The target is a putative eukaryotic glutaredoxin, with the sequence: MSVKSFVDNEIATNKVVLFGKSYCPHCKKAKEAFASIDVTPKVIELDEREDCSDIQDYLGQLTGARSVPRVFVNGKFIGGGDDTVAKVKSGEFKTLVQA

The starting binder, a nanobody numbered sequentially along its chain, was: QVKLEESGGGLVQAGGSLRLSCAASGRTSSIAVLGWFRQTPGKERELVAAIIILADLTHYADSVKGRFTISRDNAKSTVYLQMNSLKPEDTAVYYCAARLYTSNDFYWGPGTQVTVSS

This is the structural model for those sequences.
């Protein structure tokens, strides 16, 4: 499966997707924020994949940055770790999931 | 609620073409993802093509890229799958599927059989 097809398939078939790395503190903060509002994202750990760099290149094309996490809701990029935590704290993330 | 109704399935010879249609009704303005899955006996449903509305992205499975085209009409109530250069391995039940912004799960049509004879 091509990198483009893999990423697009994940964001099409899962309501909330987090592309991250297993050792990343920002990814951990985002996951903890999701847990606090009872949201379980589909998590893709890029550091566990041989195509990590190619996926990051495509995510950079889609979102403007290769950094992790890259978080998607209903196919739309909503931000990285700090953005996700802020949206959870403000209540905006629940609205995005329910919108 | 969204209701999905497929049409256009049938029997076709290898190399031929079929056009599947899916009429959506109900809360169609709330659809976030609209597309087609297929399933063969004993296997899980496979995403074939999808329109990811907020991302303005069109996705195709690698196995159908260049042969299948997904589209929808201006009213956004009907989605189509144009299937060209059909192969026997494309034989499956094809399901129209939609996920609303407000739902975790897909709504499914009843499915339409596509059979490609060699």
């Amino acid at each position: 499966m091509s990198v483009k097809s893999f990423v697009d398939n994940e964001i099409a078939t899962n309501k909330v997707v987090l592309f991250g790395k297993s050792y990343c503190p920002h990814c951990k903060k985002a996951k903890e924020a999701f847990a606090s509002i009872d949201v379980t994202p589909k998590v893709i750990e890029l550091d566990e994949r041989e195509d990590c760099s190619d996926i990051q290149d495509y995510l950079g094309q889609l979102t403007g940055a290769r950094s992790v996490p890259r978080v998607f809701v209903n196919g739309k990029f909503i931000g990285g770790g700090d953005d996700t935590v802020a949206k959870v704290k403000s209540g905006e993330f629940k609205t995005l999931v329910q919108a | 609620q969204v209701k999905l109704e497929e049409s256009g399935g049938g029997l076709v010879q290898a190399g031929g073409s079929l056009r599947l249609s899916c009429a959506a009704s109900g809360r169609t303005s709330s659809i976030a993802v609209l597309g087609w899955f297929r399933q063969t006996p004993g296997k899980e449903r496979e995403l074939v093509a999808a329109i990811i509305i907020l991302a303005d992205l069109t996705h195709y499975a690698d196995s159908v890229k260049g042969r299948f085209t997904i589209s929808r009409d201006n009213a956004k109530s009907t989605v189509y799958l144009q299937m060209n250069s059909l192969k026997p391995e494309d034989t499956a039940v094809y399901y129209c599927a939609a996920r609303l912004y407000t739902s975790n799960d897909f709504y499914w049509g009843p499915g339409t059989q596509v059979t490609v004879s060699s």

All structures and outcomes here were computed, so experiments might show different effects on binding.

## Step 1: V33W/L54V/R99K

In the binder, V33 of CDR1 lay against target A12 and L54 of CDR2 against target K76, while R99 of CDR3 hydrogen-bonded to the target's A12 backbone and touched its K15. Once V33W/L54V/R99K was introduced, the binder was predicted to bind far more loosely. No reliable pose emerged. Tryptophan may have crowded the interface, or lysine missed arginine's hydrogen bond, but the effects could not be separated.

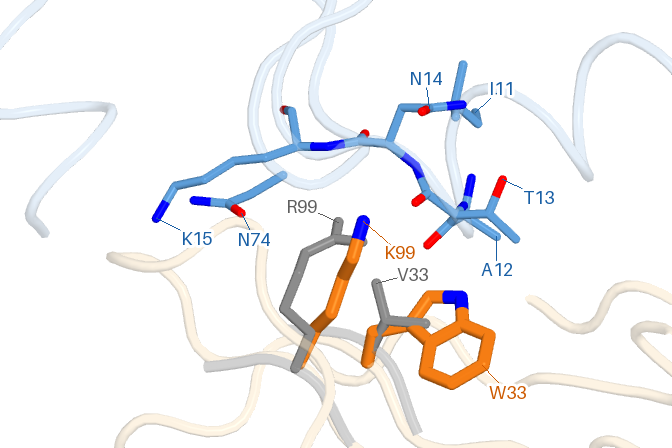
R99K and V33W overlaid on the earlier pose, with old side chains gray, new ones orange and target residues, including A12 and K15, blue. In every panel, a dashed line is a polar contact in that particular model; the text follows the consensus of the predictions, so the two can differ.

## Step 2: A50W

A50, in the binder's CDR2, only grazed target A12. Bearing A50W, the binder was expected to bind much less strongly, and the model could not place it with confidence. A light contact need not mean spare room, and the large indole probably did not fit.

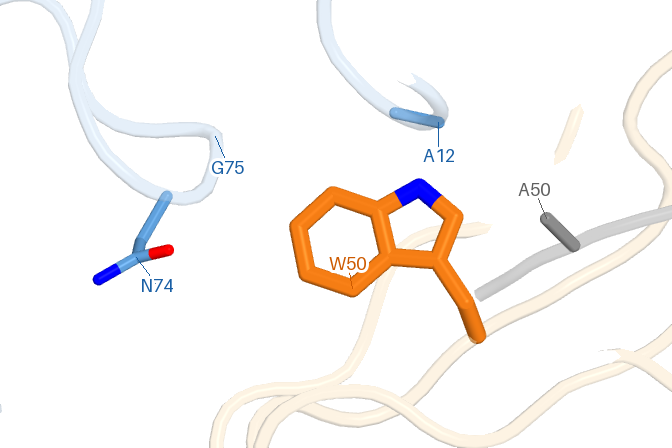
A50W beside target A12, N74 and G75.

## Step 3: L57M

The binder's L57, also in CDR2, rested against target L62. The predicted effect of L57M on affinity was severely detrimental, and the pose became uncertain. Methionine is also hydrophobic, so this patch may depend on leucine's branched shape.

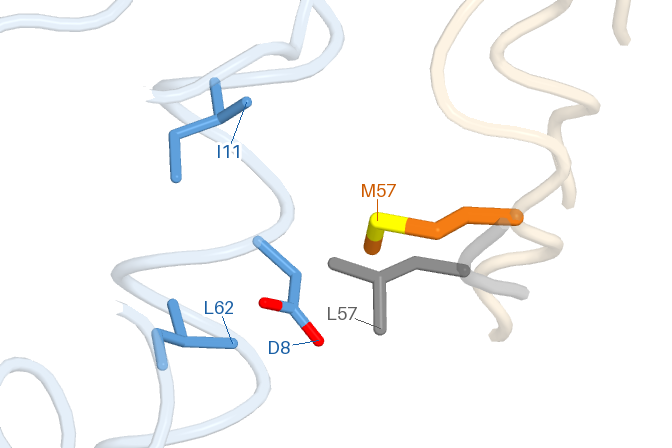
L57M with target D8, I11 and L62.

## Step 4: L54G

Binder L54 leaned on target K76. The L54G variant was predicted to bind more tightly, and it became the working design. Glycine scarcely reached K76, so added contact did not explain the gain. Leucine's packing was apparently dispensable, and glycine may have let the loop settle more comfortably.

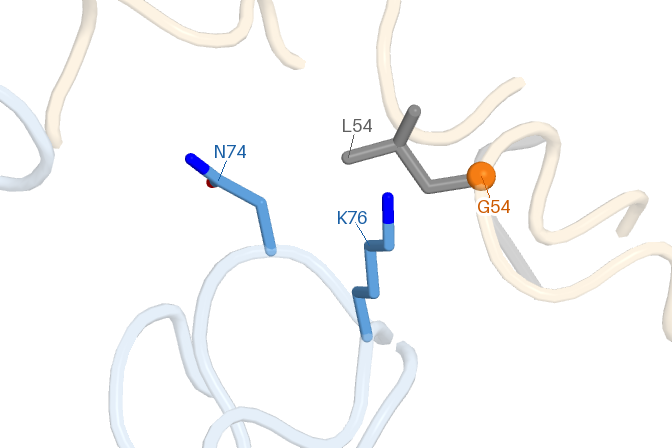
L54G near target N74 and K76.

## Step 5: Y101F

In CDR3, binder Y101 lay against target N74 and used its backbone to hydrogen-bond with target K15 and N74. Relative to the working design, Y101F gave a roughly equivalent binder in the prediction and was not kept. Phenylalanine preserved all these contacts, suggesting that the tyrosine hydroxyl contributed little.

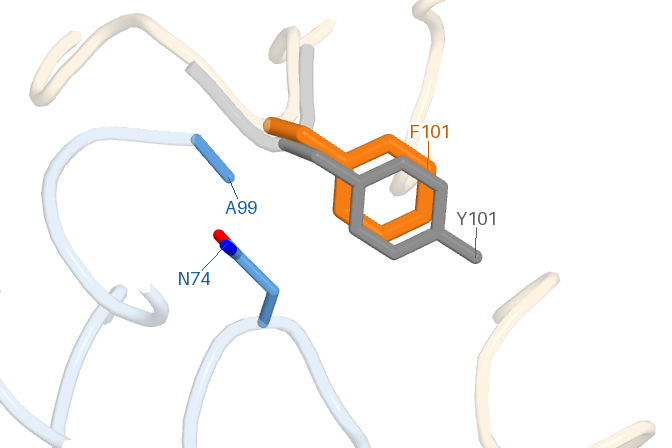
Y101F with target N74 and A99.

## Step 6: Y101H

The same binder tyrosine, with its backbone bonds to target K15 and N74, was next replaced by histidine. With Y101H in place, the modelled binding was far looser, and no dependable pose was found. The smaller, more polar ring may have supported this version of the loop poorly, though no contacts were available to confirm that.

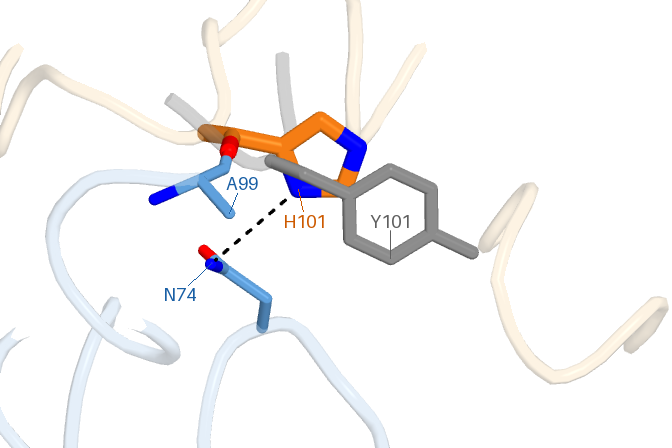
Y101H beside target N74 and A99.

## Step 7: A32R

A32, in the binder's CDR1, sat against target N74. Carrying A32R, the binder was predicted to bind much less strongly and had no convincing placement. A long, charged side chain was probably hard to accommodate where a methyl group already reached the target.

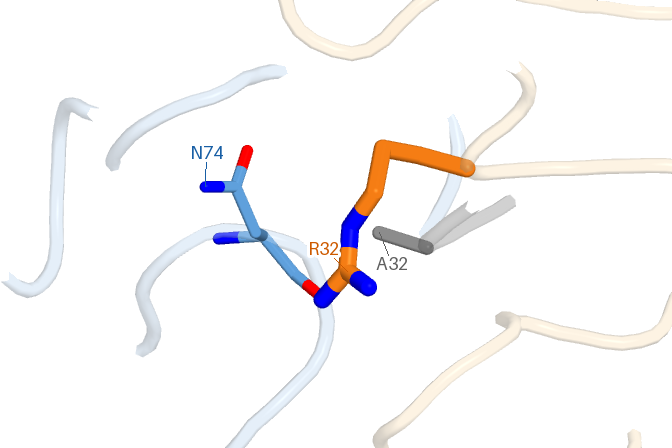
A32R next to target N74.

## Step 8: A50F

Binder A50, in faint contact with target A12, was this time changed to phenylalanine. The computed effect of A50F on affinity was strongly detrimental, and the pose was unresolved. Two aromatic residues had now fared alike here, which pointed to a shortage of space.

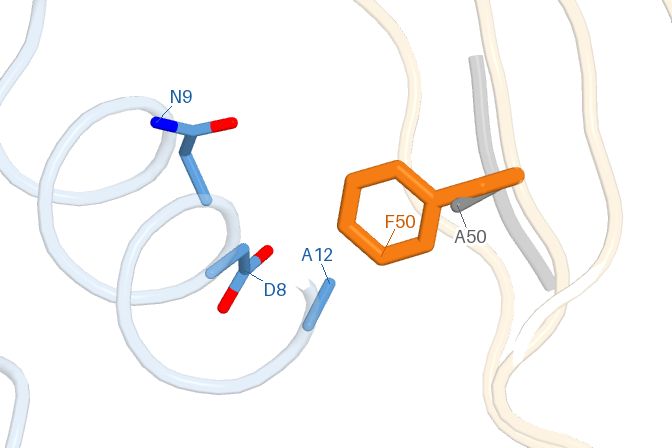
A50F with target D8, N9 and A12.

## Step 9: H59K

H59, in the binder's CDR2, lay across S5, D8 and N9 on a target helix. The H59K variant was expected to bind far more loosely than the working design, and it lacked a trustworthy pose. Lysine could in principle pair with D8, but a flat ring may cover this helical surface better than a flexible chain.

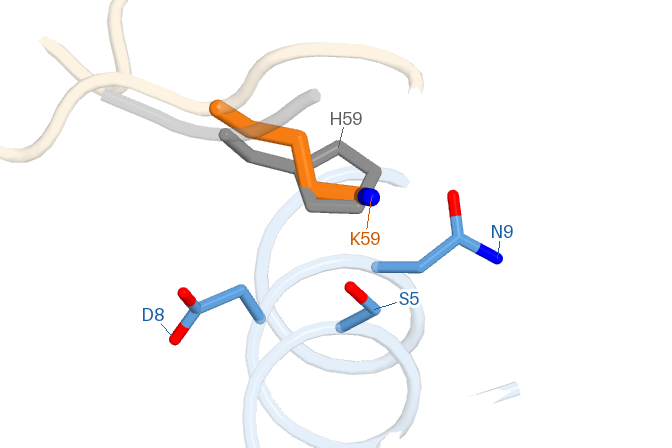
H59K facing target S5, D8 and N9.

## Step 10: I52V/A55K/N104F

In CDR2, binder I52 nestled against target I11, A12 and G75, and binder A55 brushed target G75. The binder's N104, in CDR3, lightly touched target K15 and V97. Relative to the working design, I52V/A55K/N104F made a much poorer predicted binder, with no secure pose. Trimming the isoleucine or crowding G75 could have been responsible, but no substitution was isolated.

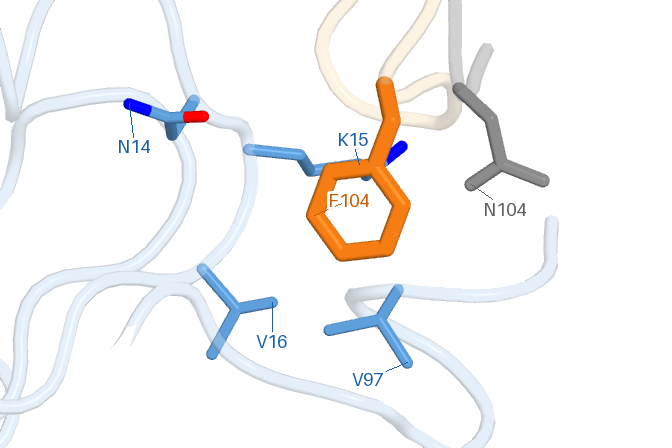
N104F overlaid on the earlier pose, near target K15 and V97.

## Step 11: A55T

Binder A55, at the edge of contact with target G75, was now changed alone. Once it became threonine, the binder was expected to bind far more loosely and could not be positioned reliably. Even a small branched side chain may crowd this spot or disturb the CDR2 turn.

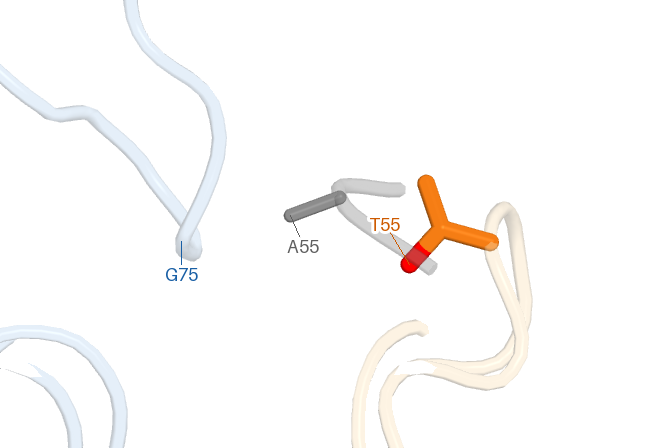
A55T overlaid on the earlier pose, beside target G75.

## Step 12: F106W

F106, late in the binder's CDR3, pressed against target T13. Bearing F106W, the binder was predicted to bind much less strongly, and its orientation was unclear. Binder F37 also met T13, so the shared space may have been too tight for a larger ring.

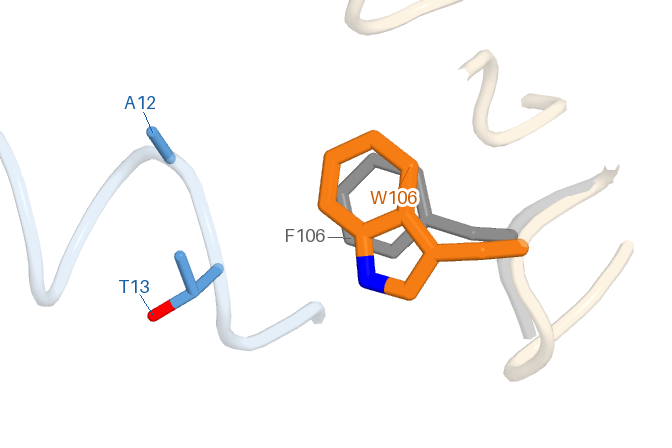
F106W with target A12 and T13.

## Step 13: L57T/Y101Q/S103I

Binder L57 touched target L62, while binder Y101 lay on target N74 and made backbone bonds to it and to K15. The backbone of binder S103, in CDR3, also bonded to target K15. The expected effect of L57T/Y101Q/S103I on affinity was heavily detrimental.

Binder T57 traded the L62 contact for a hydrogen bond to target K4, Q101 kept only the bond to target N74, and I103 retained the one to target K15. Farther away, binder Y60 lost its backbone bond to target S5, and binder D62 lost its bonds to target S2. One new hydrogen bond apparently could not offset such scattered losses.

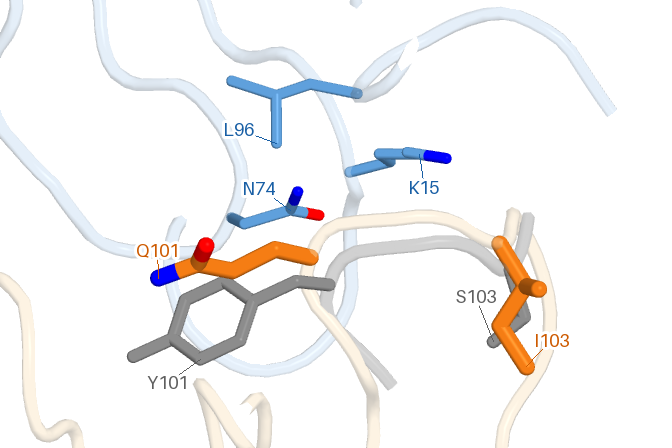
Y101Q and S103I with target K15, N74 and L96.

## Step 14: I52F/L57S/N104D

Binder I52 contacted target I11, A12 and G75, binder L57 met target L62, and binder N104 skimmed target K15 and V97. With I52F/L57S/N104D, the modelled binding was far looser, and no credible pose remained. Enlarging one hydrophobic residue while making another small and polar may have spoiled CDR2's fit, although the aspartate could also have contributed.

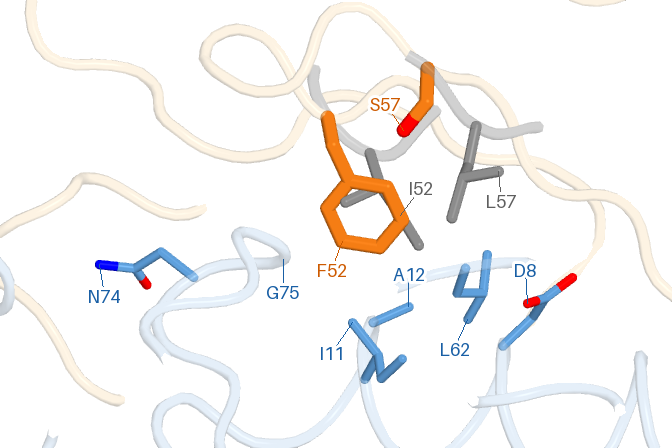
I52F and L57S near target I11, A12, L62 and G75.

## Step 15: S103Q

Binder S103 hydrogen-bonded to target K15 through its backbone. Compared with the working design, S103Q was predicted to make a far poorer binder. Glutamine kept that bond, so the contacts did not explain the drop. Serine may help to shape the loop itself.

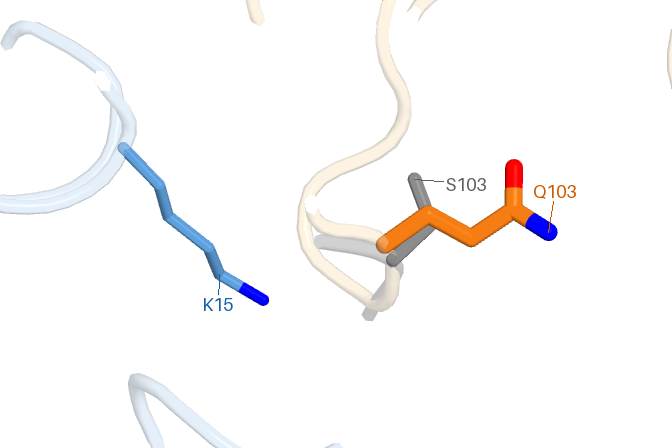
S103Q next to target K15.

## Step 16: F106R

Binder F106, which lay on target T13, was changed to arginine. Once F106R was made, the computed binding was much looser, with no well-defined pose. Arginine probably replaced the ring's nonpolar packing poorly. Together with F106W, this suggested that both size and chemistry mattered here.

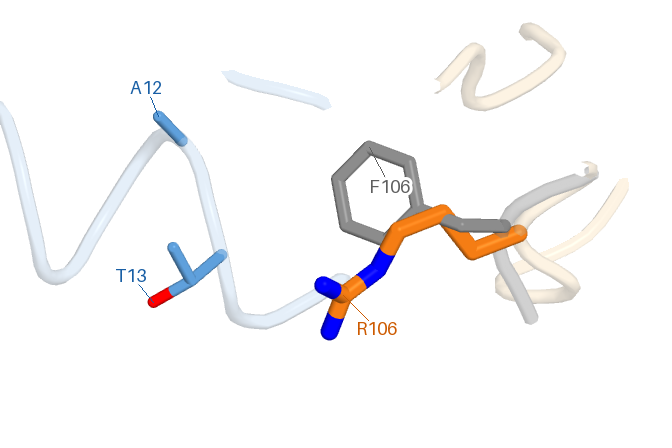
F106R overlaid on the earlier pose, by target A12 and T13.

## Step 17: G54Y/Y101E/T102M

Binder G54 hardly touched target K76. In CDR3, Y101 had its packing on target N74 and its backbone bonds to target K15 and N74, while T102 touched target A99. Bearing G54Y/Y101E/T102M, the binder was predicted to bind more strongly, and it became the working design.

Binder Y54 now lay against target N74 and K76. Binder E101 still touched N74 but lacked both backbone bonds. Binder M102 made its own backbone bond to N74 and spread over target N74, T95, L96 and A99. Elsewhere, binder R99 gained a bond to the target's I11 backbone, binder N104 engaged target K15, and binder L47 left target N9. Methionine's reach onto the C-terminal helix and tyrosine's broad face plausibly helped, but none of the three substitutions could be credited alone.

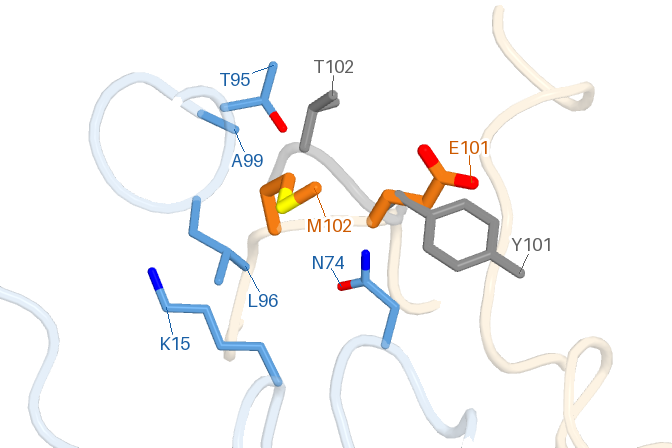
T102M and Y101E with target K15, N74, T95, L96 and A99, the old binder overlaid on the new pose.

## Step 18: N104W

Binder N104 now touched target K15 and hydrogen-bonded to its backbone. The modelled effect of N104W on affinity was beneficial, and the variant became the working design. Tryptophan lay against target K15 and V39 and bonded to the backbone of target L96. An indole offers both a wide nonpolar face and a hydrogen-bond donor, which probably suited this site.

Binder L47 also picked up target N9 and T13, and the bond from binder R99 shifted from the target's I11 backbone to that of T13. Binder E101 lost its packing on target N74, and binder M102 its bond to that residue.

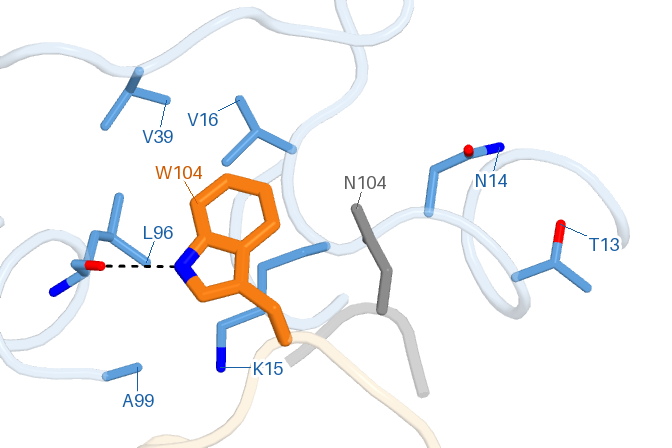
N104W with target K15, V39 and L96.

## Step 19: Y54W/L100A/S103P

Binder Y54 rested on target K76, and CDR3 residues L100 and S103 each made a backbone bond to target K15. The Y54W/L100A/S103P variant was expected to bind far more loosely than the working design, and its placement was uncertain. Proline restricts the backbone and may have distorted the loop around K15, though either other substitution could have mattered.

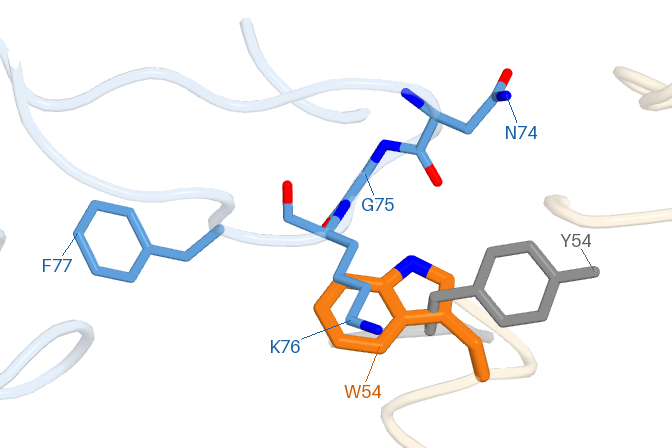
Y54W overlaid on the earlier pose, near target N74 and K76.

## The final design

The best design came from step 18 and differed from the start by L54Y/Y101E/T102M/N104W. It was predicted to bind far better than the starting nanobody, with a confidently modelled interface.

Its sequence was: QVKLEESGGGLVQAGGSLRLSCAASGRTSSIAVLGWFRQTPGKERELVAAIIIYADLTHYADSVKGRFTISRDNAKSTVYLQMNSLKPEDTAVYYCAARLEMSWDFYWGPGTQVTVSS

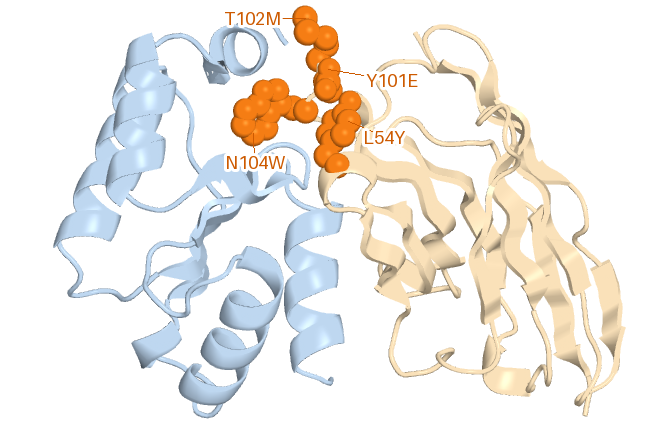
The final complex, with the target pale blue, the binder pale orange and side chains that differ from the start as orange spheres.

## What the target wants

The predictions favored conserving the contacts along the target's first helix, from S5 to T13. These came from binder V33, I52 and H59, with F37, L47 and F106 gathered on target T13. Nearby, binder L57 met target L62, and framework residues Y60 and D62 hydrogen-bonded to the target's N-terminal end. Binder R99 bonded to the backbone of target A12, T13 and N14, while the CDR3 backbone at 100, 101 and 103 held target K15.

The predicted gains lay at the margins. The clearest was tryptophan at binder position 104, reaching target K15, V39 and L96. Position 54 accepted glycine, and tyrosine there was favored together with glutamate at 101 and methionine at 102, which finally rested on target T95.

The predictions argued against enlarging the binder's alanines at 32, 50 and 55 or its serine at 103, and against histidine at 101. They also favored keeping L57, H59 and F106, where even seemingly reasonable replacements sharply weakened the modelled binding.